# Side-chain chemistry of a minibinder against a DUF4878 protein

A site built largely from β-strands poses a mixed chemical problem: a binder must cover exposed nonpolar side chains while accommodating the backbone groups, hydroxyls and charges among them. The target here, a DUF4878 domain-containing protein from Bacteroidota, presented such a surface to a helical minibinder of 93 residues.

Target sequence: MNKFVLAALLFAGLFFNSCERKLSQNDVENELKKAMTNQLYKGIGNDSSKVKYQVVSVNFFEDKGFYECEFKVHMTSNTTDTTGIMAARISKDFSRVARKY

Starting binder sequence: MSREEKLYKIAEESFKELRKKIEKEDSQKVIEELIKLVKKLKKLVGKNTRVLRYVLSEAFDIYPDLVIAGASSKEFEELISELIEELEEEENQ

This is the structural model for those sequences.
């Protein structure tokens, strides 16, 4: 019994440490992509039947209460298949997405 | 006002005027105007990658609205792809 309990605790500790190191940077990237994806669909009335978006990647830096972001966005429809870049400024709580100007 | 600030202002005003046409003109005609505008702005910005990023971002923000309205343009999509490649090449030098 004691050996199994010790092993379980050690595994849990290892998982927590690994998640904490990845969560700081990787979580910020995931939240930025999520916020941008939501904003793109809001801009077309939350209707994905005609156009689909995939936010492929983000480059960002932090500036006084905001993340300054550049996204690569893949857009597809029945007639289109293209990737573009889009700049956005996103609040640190990920609730607001604005264009830089 | 610096040259870069002037270029941003020219681009901003140009896209503002084009956006007014989205609801007033045929969507395919608006795409033709968008292509001409991007080409004109590219000539003005030259190798300034910061202003070019703004131009590409504004143009790509407009295009989905036109696609939803039933228009499309392989010429526009190729232009964007070419300019993104050029942008990435300039940044690696």

All structures and changes in binding were computed predictions, and none was checked by experiment. Each round made replacements in the current lead, initially the starting design, and they were carried forward only where stated.

## Helix 3 and its flanking helices

Round 1, Tyr8→Val + Val67→Asn, sharply decreased predicted affinity. In the current lead, Tyr8 on helix 1 rested against target Tyr101, and Val67 on helix 3 against target Thr80. The replacements removed an aromatic ring and made a nonpolar contact polar, but the variant could not be placed reliably on the target, leaving the cause unresolved.

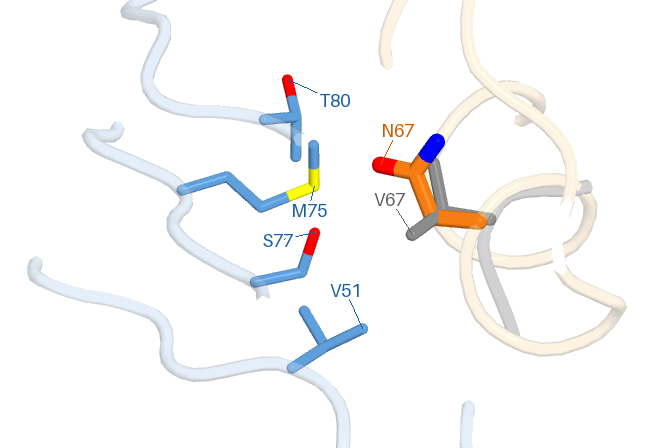
Val67→Asn is shown with target Val51, Met75, Ser77 and Thr80, with the old side chain gray, the new one orange and target residues blue. Throughout, dashed lines are the polar contacts of just the one model drawn; the text counts only contacts that most of the models share.

Tyr8→Gly + Phe60→Thr gave a poorer predicted binder in round 2. Binder Phe60, midway along helix 3, had lain across target Val73, Thr82, Thr83, Gly84 and Met86. Threonine touched target Met75 and Gly84 through Met86 and hydrogen-bonded to the Ile85 backbone, while binder Gly8 lost target Tyr101. The new bond may not have repaid the loss of the rings.

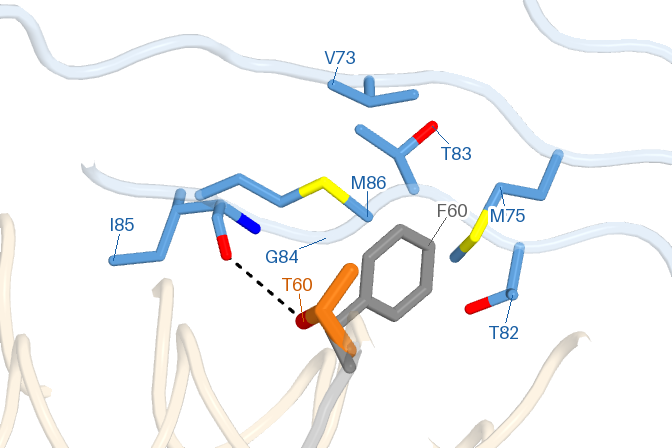
Phe60→Thr is shown with target Val73, Met75 and Thr82 through Met86.

In round 3, Leu56→Phe + Lys74→Asp + Glu77→Ile was expected to make a much weaker binder. Binder Leu56 had met target Ile85, while on helix 4 Lys74 grazed target Thr79 and Glu77 lay against target Thr80 and Thr82. No dependable model emerged to separate the added bulk from the altered charges.

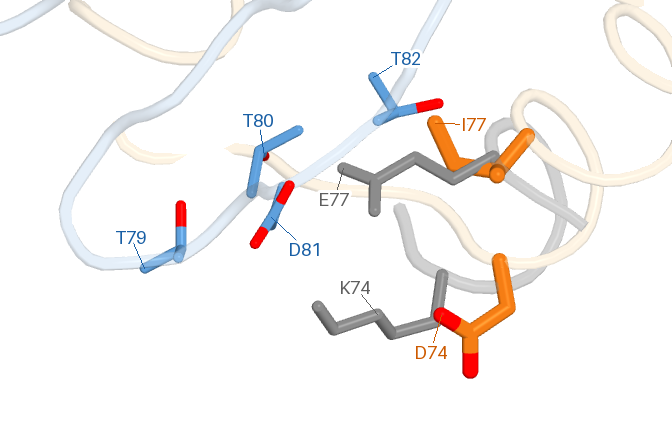
Glu77→Ile + Lys74→Asp is shown with target Thr79 through Thr82.

Predicted affinity decreased greatly with Tyr8→Leu + Lys29→Glu + Phe60→Trp in round 4. Tryptophan covered much the same strand as phenylalanine, losing target Val73 and adding Met75 and Ile85. Binder Leu8 lost target Tyr101, and position 29 on helix 2 stayed clear of the interface. Binder Arg53, Asp61 and Tyr63 also lost contacts, perhaps because the larger ring disturbed the seating of helix 3.

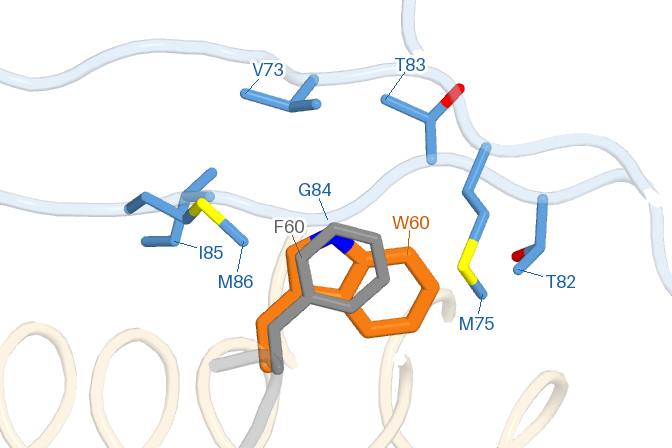
Phe60→Trp is shown with target Val73, Met75 and Thr82 through Met86.

Round 5 combined Tyr63→His + Pro64→Trp + Glu77→Gln and yielded a far poorer predicted binder. Binder Pro64 had touched target Tyr53 and Met75; tryptophan also reached target Leu40, Ile44, Met86 and Arg99 and hydrogen-bonded to Tyr53. Binder His63 traded target Met75 and Thr80 for Thr82, and binder Gln77 bonded to the target backbone. Contacts elsewhere on helix 3 disappeared, suggesting that the added bulk came at its neighbours' expense.

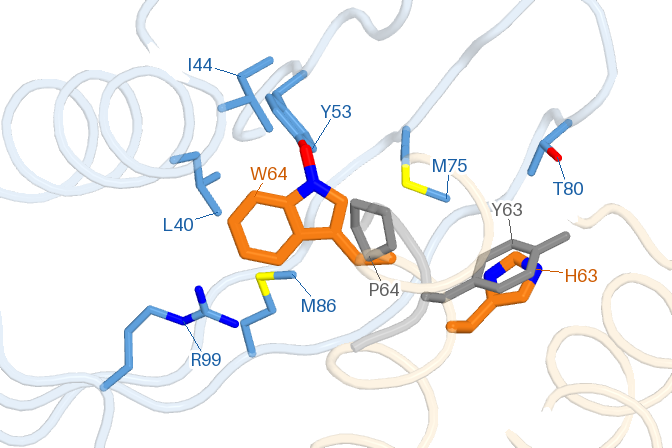
Pro64→Trp + Tyr63→His is shown with target Leu40, Ile44, Tyr53, Met75 and Thr80.

With Phe60→Leu + Ile68→Val + Lys74→Glu, round 6 produced a large decrease in predicted affinity. The replacements shrank both the binder's ring over target Gly84 and its side chain against target Ile44 and Val51, and reversed a peripheral charge. Reduced nonpolar coverage was a plausible cause, although the bound arrangement was uncertain.

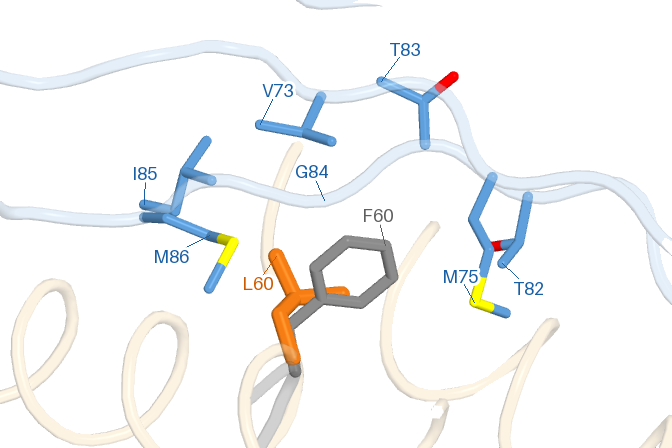
Phe60→Leu is overlaid on the earlier pose beside target Val73, Met75, Gly84 and Met86.

## Helix 4 and the strand beside it

The round 7 variant, Tyr54→Arg + Ile80→Asp + Ile84→Leu, was expected to be a much weaker binder. The helix 4 isoleucines had faced target Thr83 through Ile85, with Ile80 making only slight contact. The binder shifted: its Asp80 hydrogen-bonded to target Tyr101, formerly the partner of binder Tyr54, while its Arg54 and Leu84 made no lasting contact. A charge on this nonpolar face may have encouraged the move.

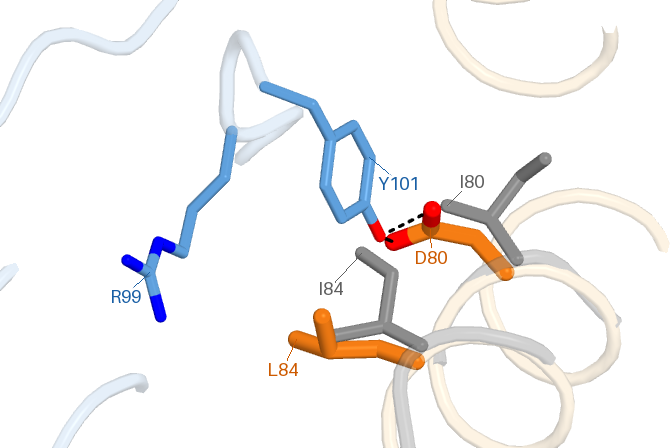
Ile84→Leu + Ile80→Asp is shown with target Arg99 and Tyr101, with the old binder overlaid on the new pose.

Round 8, Phe60→Asn + Leu87→Met, gave a far poorer predicted binder. Binder Leu87 on helix 4 had only brushed target Ile85, whereas binder Phe60 covered a broad patch that a small amide would struggle to fill. That made position 60 the likelier cause, but there was no trustworthy complex to inspect.

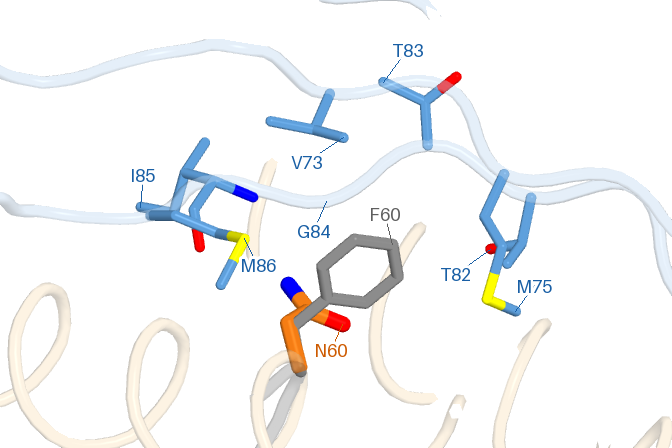
Phe60→Asn is overlaid on the earlier pose beside target Val73, Met75, Gly84 and Met86.

Val67→Tyr + Glu77→Gln + Ile80→Leu steeply decreased predicted affinity in round 9. Binder Val67 and Glu77 had both touched target Thr80, and binder Ile80 skimmed target Thr83 and Gly84. Tyrosine might have crowded the target loop, though the variant's position was too uncertain to tell.

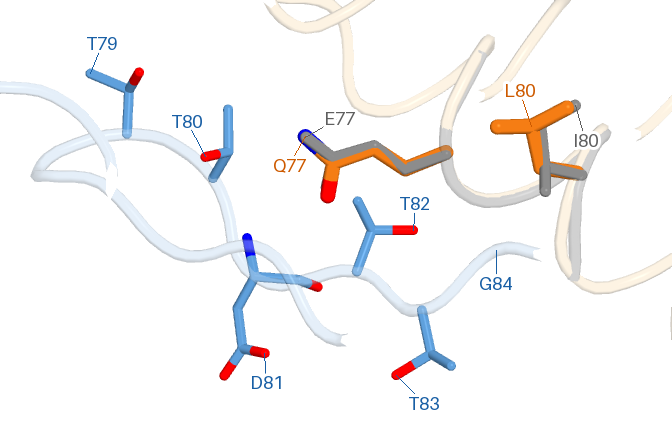
Glu77→Gln + Ile80→Leu is overlaid on the earlier pose beside target Thr79 through Gly84.

## The central patch and its polar rim

In round 10, Arg19→Lys + Leu56→Tyr + Asp61→Glu decreased predicted affinity. Binder Lys19 on helix 1 avoided the arginine's close approach to the like charge of target Arg99. Binder Glu61 kept target Met86 and gained a salt bridge to Arg99, and binder Tyr56 still met target Ile85. These apparently favorable contacts did not explain the result.

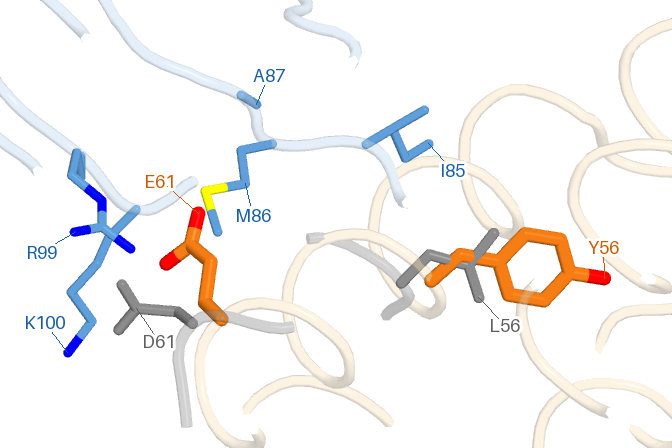
Asp61→Glu + Leu56→Tyr is shown with target Ile85, Met86 and Arg99.

A much weaker binder was expected from round 11, Tyr8→Ile + Phe60→Tyr + Pro64→Phe. Binder Tyr60 hydrogen-bonded to the backbone of target Val73, Thr82 and Gly84, and binder Phe64 extended to target Leu40 and Met86. However, binder positions 8, 57, 63 and 68 lost contacts. As in round 5, a large ring at position 64 accompanied losses along helix 3.

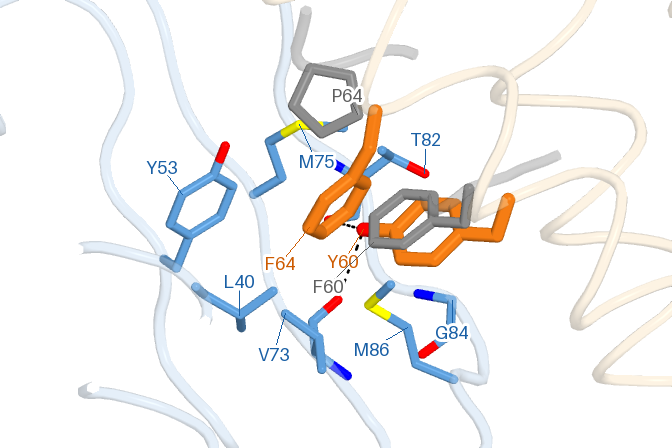
Phe60→Tyr + Pro64→Phe is shown with target Leu40, Tyr53, Val73, Met75, Thr82 and Gly84.

Round 12 paired Arg19→Trp + Phe60→Thr, and predicted affinity decreased sharply. Tryptophan removed a binder charge near target Arg99, and threonine again removed the central ring. No reliable placement was found. The decrease exceeded that of round 2, which shared Phe60→Thr, so the accompanying replacements evidently mattered too.

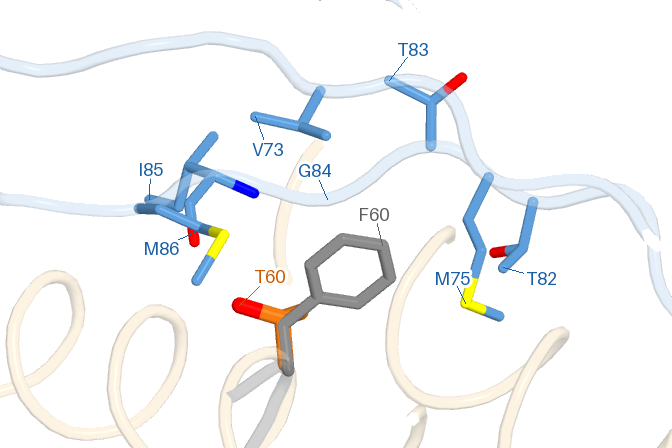
Phe60→Thr is overlaid on the earlier pose beside target Val73, Met75, Gly84 and Met86.

Glu58→Asp + Val67→Ala + Glu77→Leu made a far poorer predicted binder in round 13. Binder Glu58 had formed a salt bridge with target Arg99, which the shorter aspartate might not reach. The other replacements reduced bulk and polarity beside target Thr80. Without a credible complex, these remained possibilities.

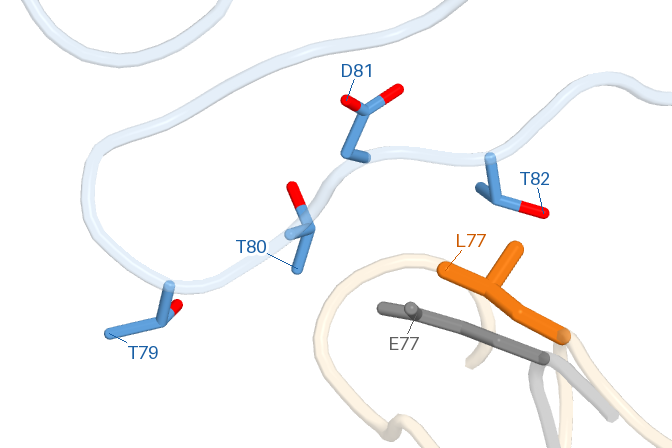
Glu77→Leu is shown with target Thr79 through Thr82.

Predicted affinity decreased greatly in round 14 with Tyr8→Ile + Arg53→His. Binder Ile8 retained target Tyr101 this time. Early in helix 3, histidine still touched target Glu70 and Ile85 and added Ala87, but a hydrogen bond replaced arginine's salt bridge to Glu70. Binder Glu91 also lay near that carboxylate, suggesting a less favorable balance of charge.

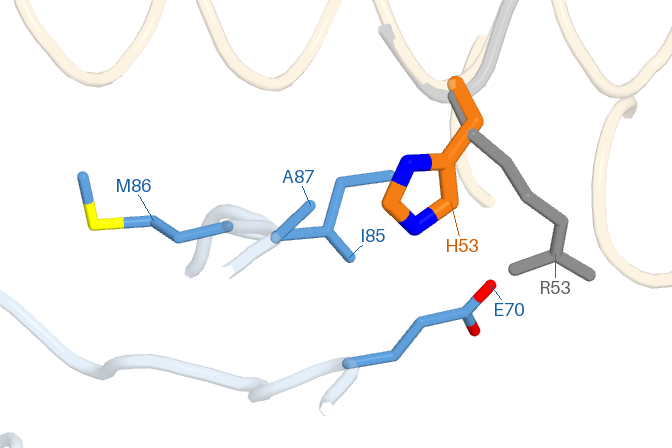
Arg53→His is shown with target Glu70, Ile85, Met86 and Ala87.

Round 15, Arg19→Thr + Glu77→Arg + Glu88→Asp, was expected to give a much weaker binder. It removed a positive charge near target Arg99, introduced one beside target Thr80 and Thr82, and shortened the helix 4 acid paired with target Lys72. That salt bridge may have suffered, but the new contacts could not be established.

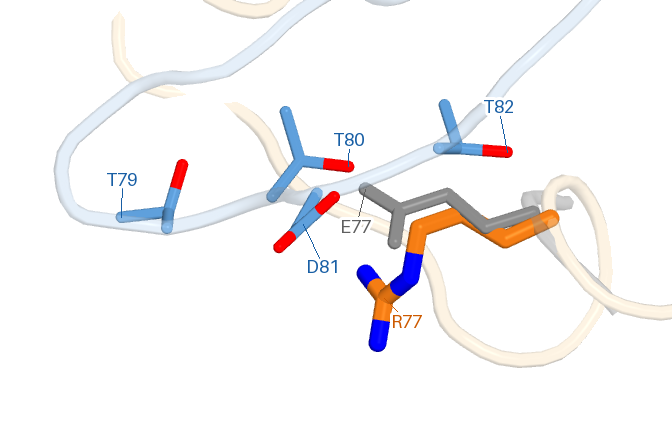
Glu77→Arg is shown with target Thr79 through Thr82.

## The contact face along helix 3

Ser57→Met + Val67→Thr yielded a far poorer predicted binder in round 16. Binder Ser57 had touched target Met86 and hydrogen-bonded to the backbone of target Ala87. Methionine spread over target Glu70 and Ile85 through Ala87 without that bond, while binder Thr67 kept target Thr80. Binder Asp61 and Ile84 lost contacts, so crowding may have contributed, as may the added polarity at position 67.

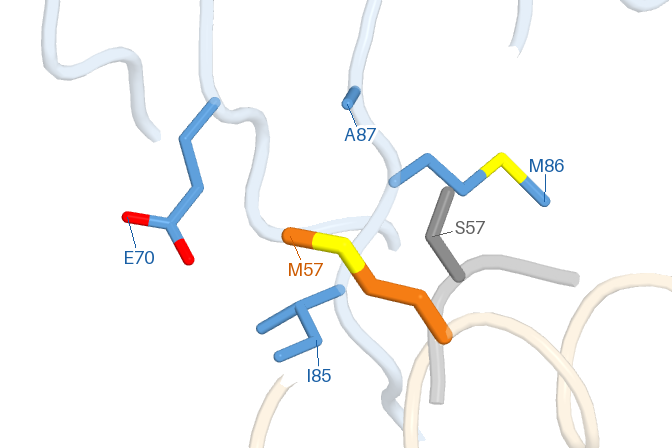
Ser57→Met is shown with target Glu70, Ile85, Met86 and Ala87.

In round 17, Tyr54→Phe + Pro64→Ala + Leu87→Ala increased predicted affinity, and the variant became the current lead. Each replaced residue gave up contact: Phe54 with target Tyr101, Ala64 with target Tyr53, and binder Ala87 with target Ile85. Binder Ala64 still touched target Met75, now joined by binder Phe60 and Val67, and binder Ser72 reached target Thr79, although other contacts, including Phe60 with target Val73, lapsed. Alanine restores the backbone hydrogen-bond donor that proline lacks and may have helped helix 3 settle, but its effect was not isolated.

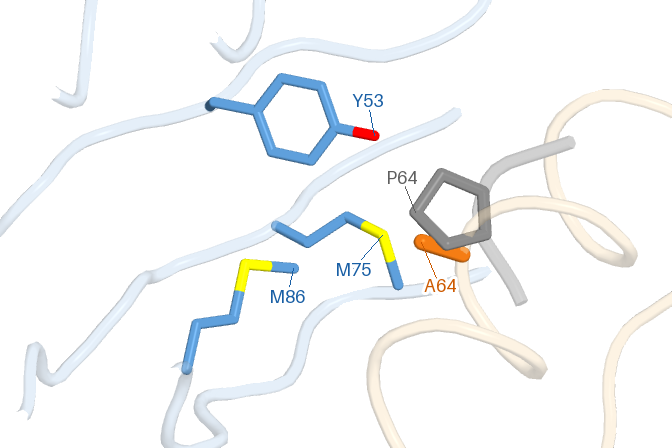
Pro64→Ala is shown with target Tyr53, Met75 and Met86.

Round 18, Ser57→Ile + Ile84→Leu + Glu88→Lys, left predicted affinity about the same and was not carried forward. Binder Ile57 exchanged the backbone hydrogen bond for packing against target Glu70 and Ile85, and binder Leu84 touched target Ile85 but no longer Gly84. Binder Lys88 put a like charge beside target Lys72 in place of a salt bridge. The lost polar interactions were apparently either modest or compensated.

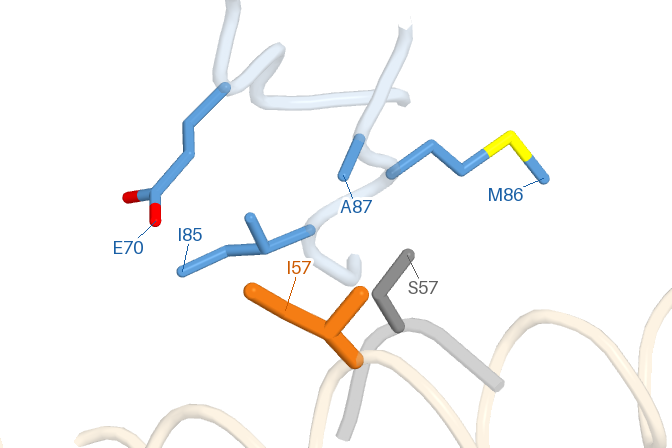
Ser57→Ile is shown with target Glu70, Ile85, Met86 and Ala87.

Asp61→Ser + Ile68→Tyr gave a better predicted binder in round 19, and both replacements were kept. In the round 17 design, binder Asp61 had formed a salt bridge with target Arg99; serine held the same partner through a hydrogen bond. Binder Tyr68 preserved isoleucine's contacts with target Ile44 and Val51, added Lys50 and hydrogen-bonded to Asp47. A ring tipped with a hydroxyl plausibly suited this nonpolar patch with its charged border, though either replacement could have driven the gain.

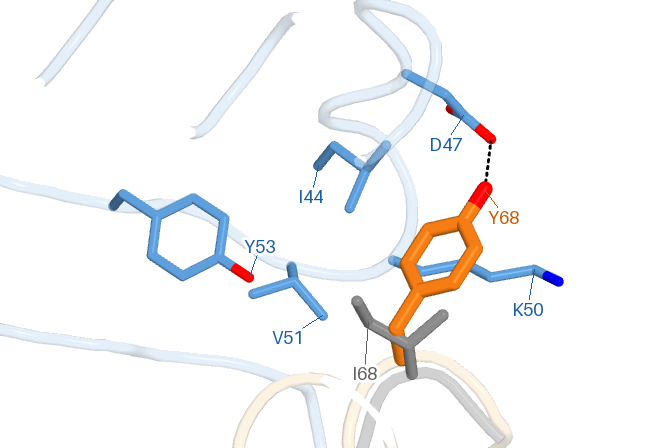
Ile68→Tyr is shown with target Ile44, Asp47, Lys50, Val51 and Tyr53.

## The whole interface

The best design overall came from round 19 and was expected to be a stronger binder than the start. It carried Tyr54→Phe + Asp61→Ser + Pro64→Ala + Ile68→Tyr + Leu87→Ala, and its interface was modelled with confidence.

Final binder sequence: MSREEKLYKIAEESFKELRKKIEKEDSQKVIEELIKLVKKLKKLVGKNTRVLRFVLSEAFSIYADLVYAGASSKEFEELISELIEEAEEEENQ

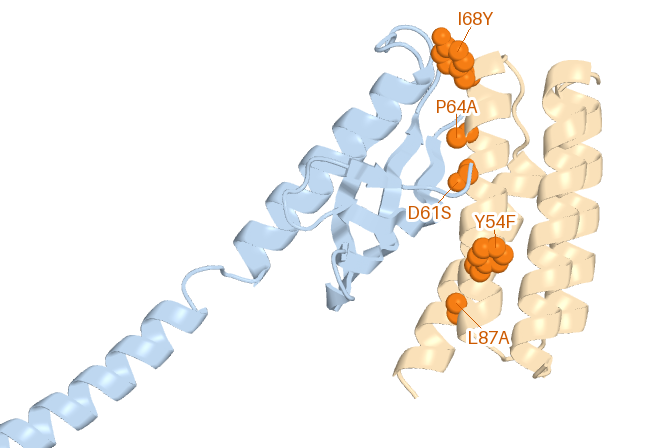
The final complex is shown with the target pale blue, the binder pale orange and the side chains that differ from the start as orange spheres.

The predictions favored an interface carried by helix 3, although every round combined replacements, so preferences at single positions remain inferences. At the centre, they favored phenylalanine at binder position 60, across target Met75 and the strand around Gly84, with a small alanine at 64 and valine at 67 also meeting Met75. Aliphatic side chains at binder positions 56 and 84 covered target Ile85 and Gly84.

Around the rim, the favored binder residues were Arg53 paired with target Glu70, Ser61 bonded to target Arg99, Glu77 beside target Thr80, and Tyr68 spanning target Ile44, Val51 and Asp47. Binder Ser57 and Glu88 supplied polar contacts but were replaceable in one combination.

The predictions disfavored designs that replaced binder Phe60, Val67 or Glu77, put a large ring at position 64, removed the positive charge at 53, or placed an acid at 80. Extra contacts from a bulky side chain often came with losses nearby, so the better guide to predicted affinity appeared to be how the whole helix fitted the target.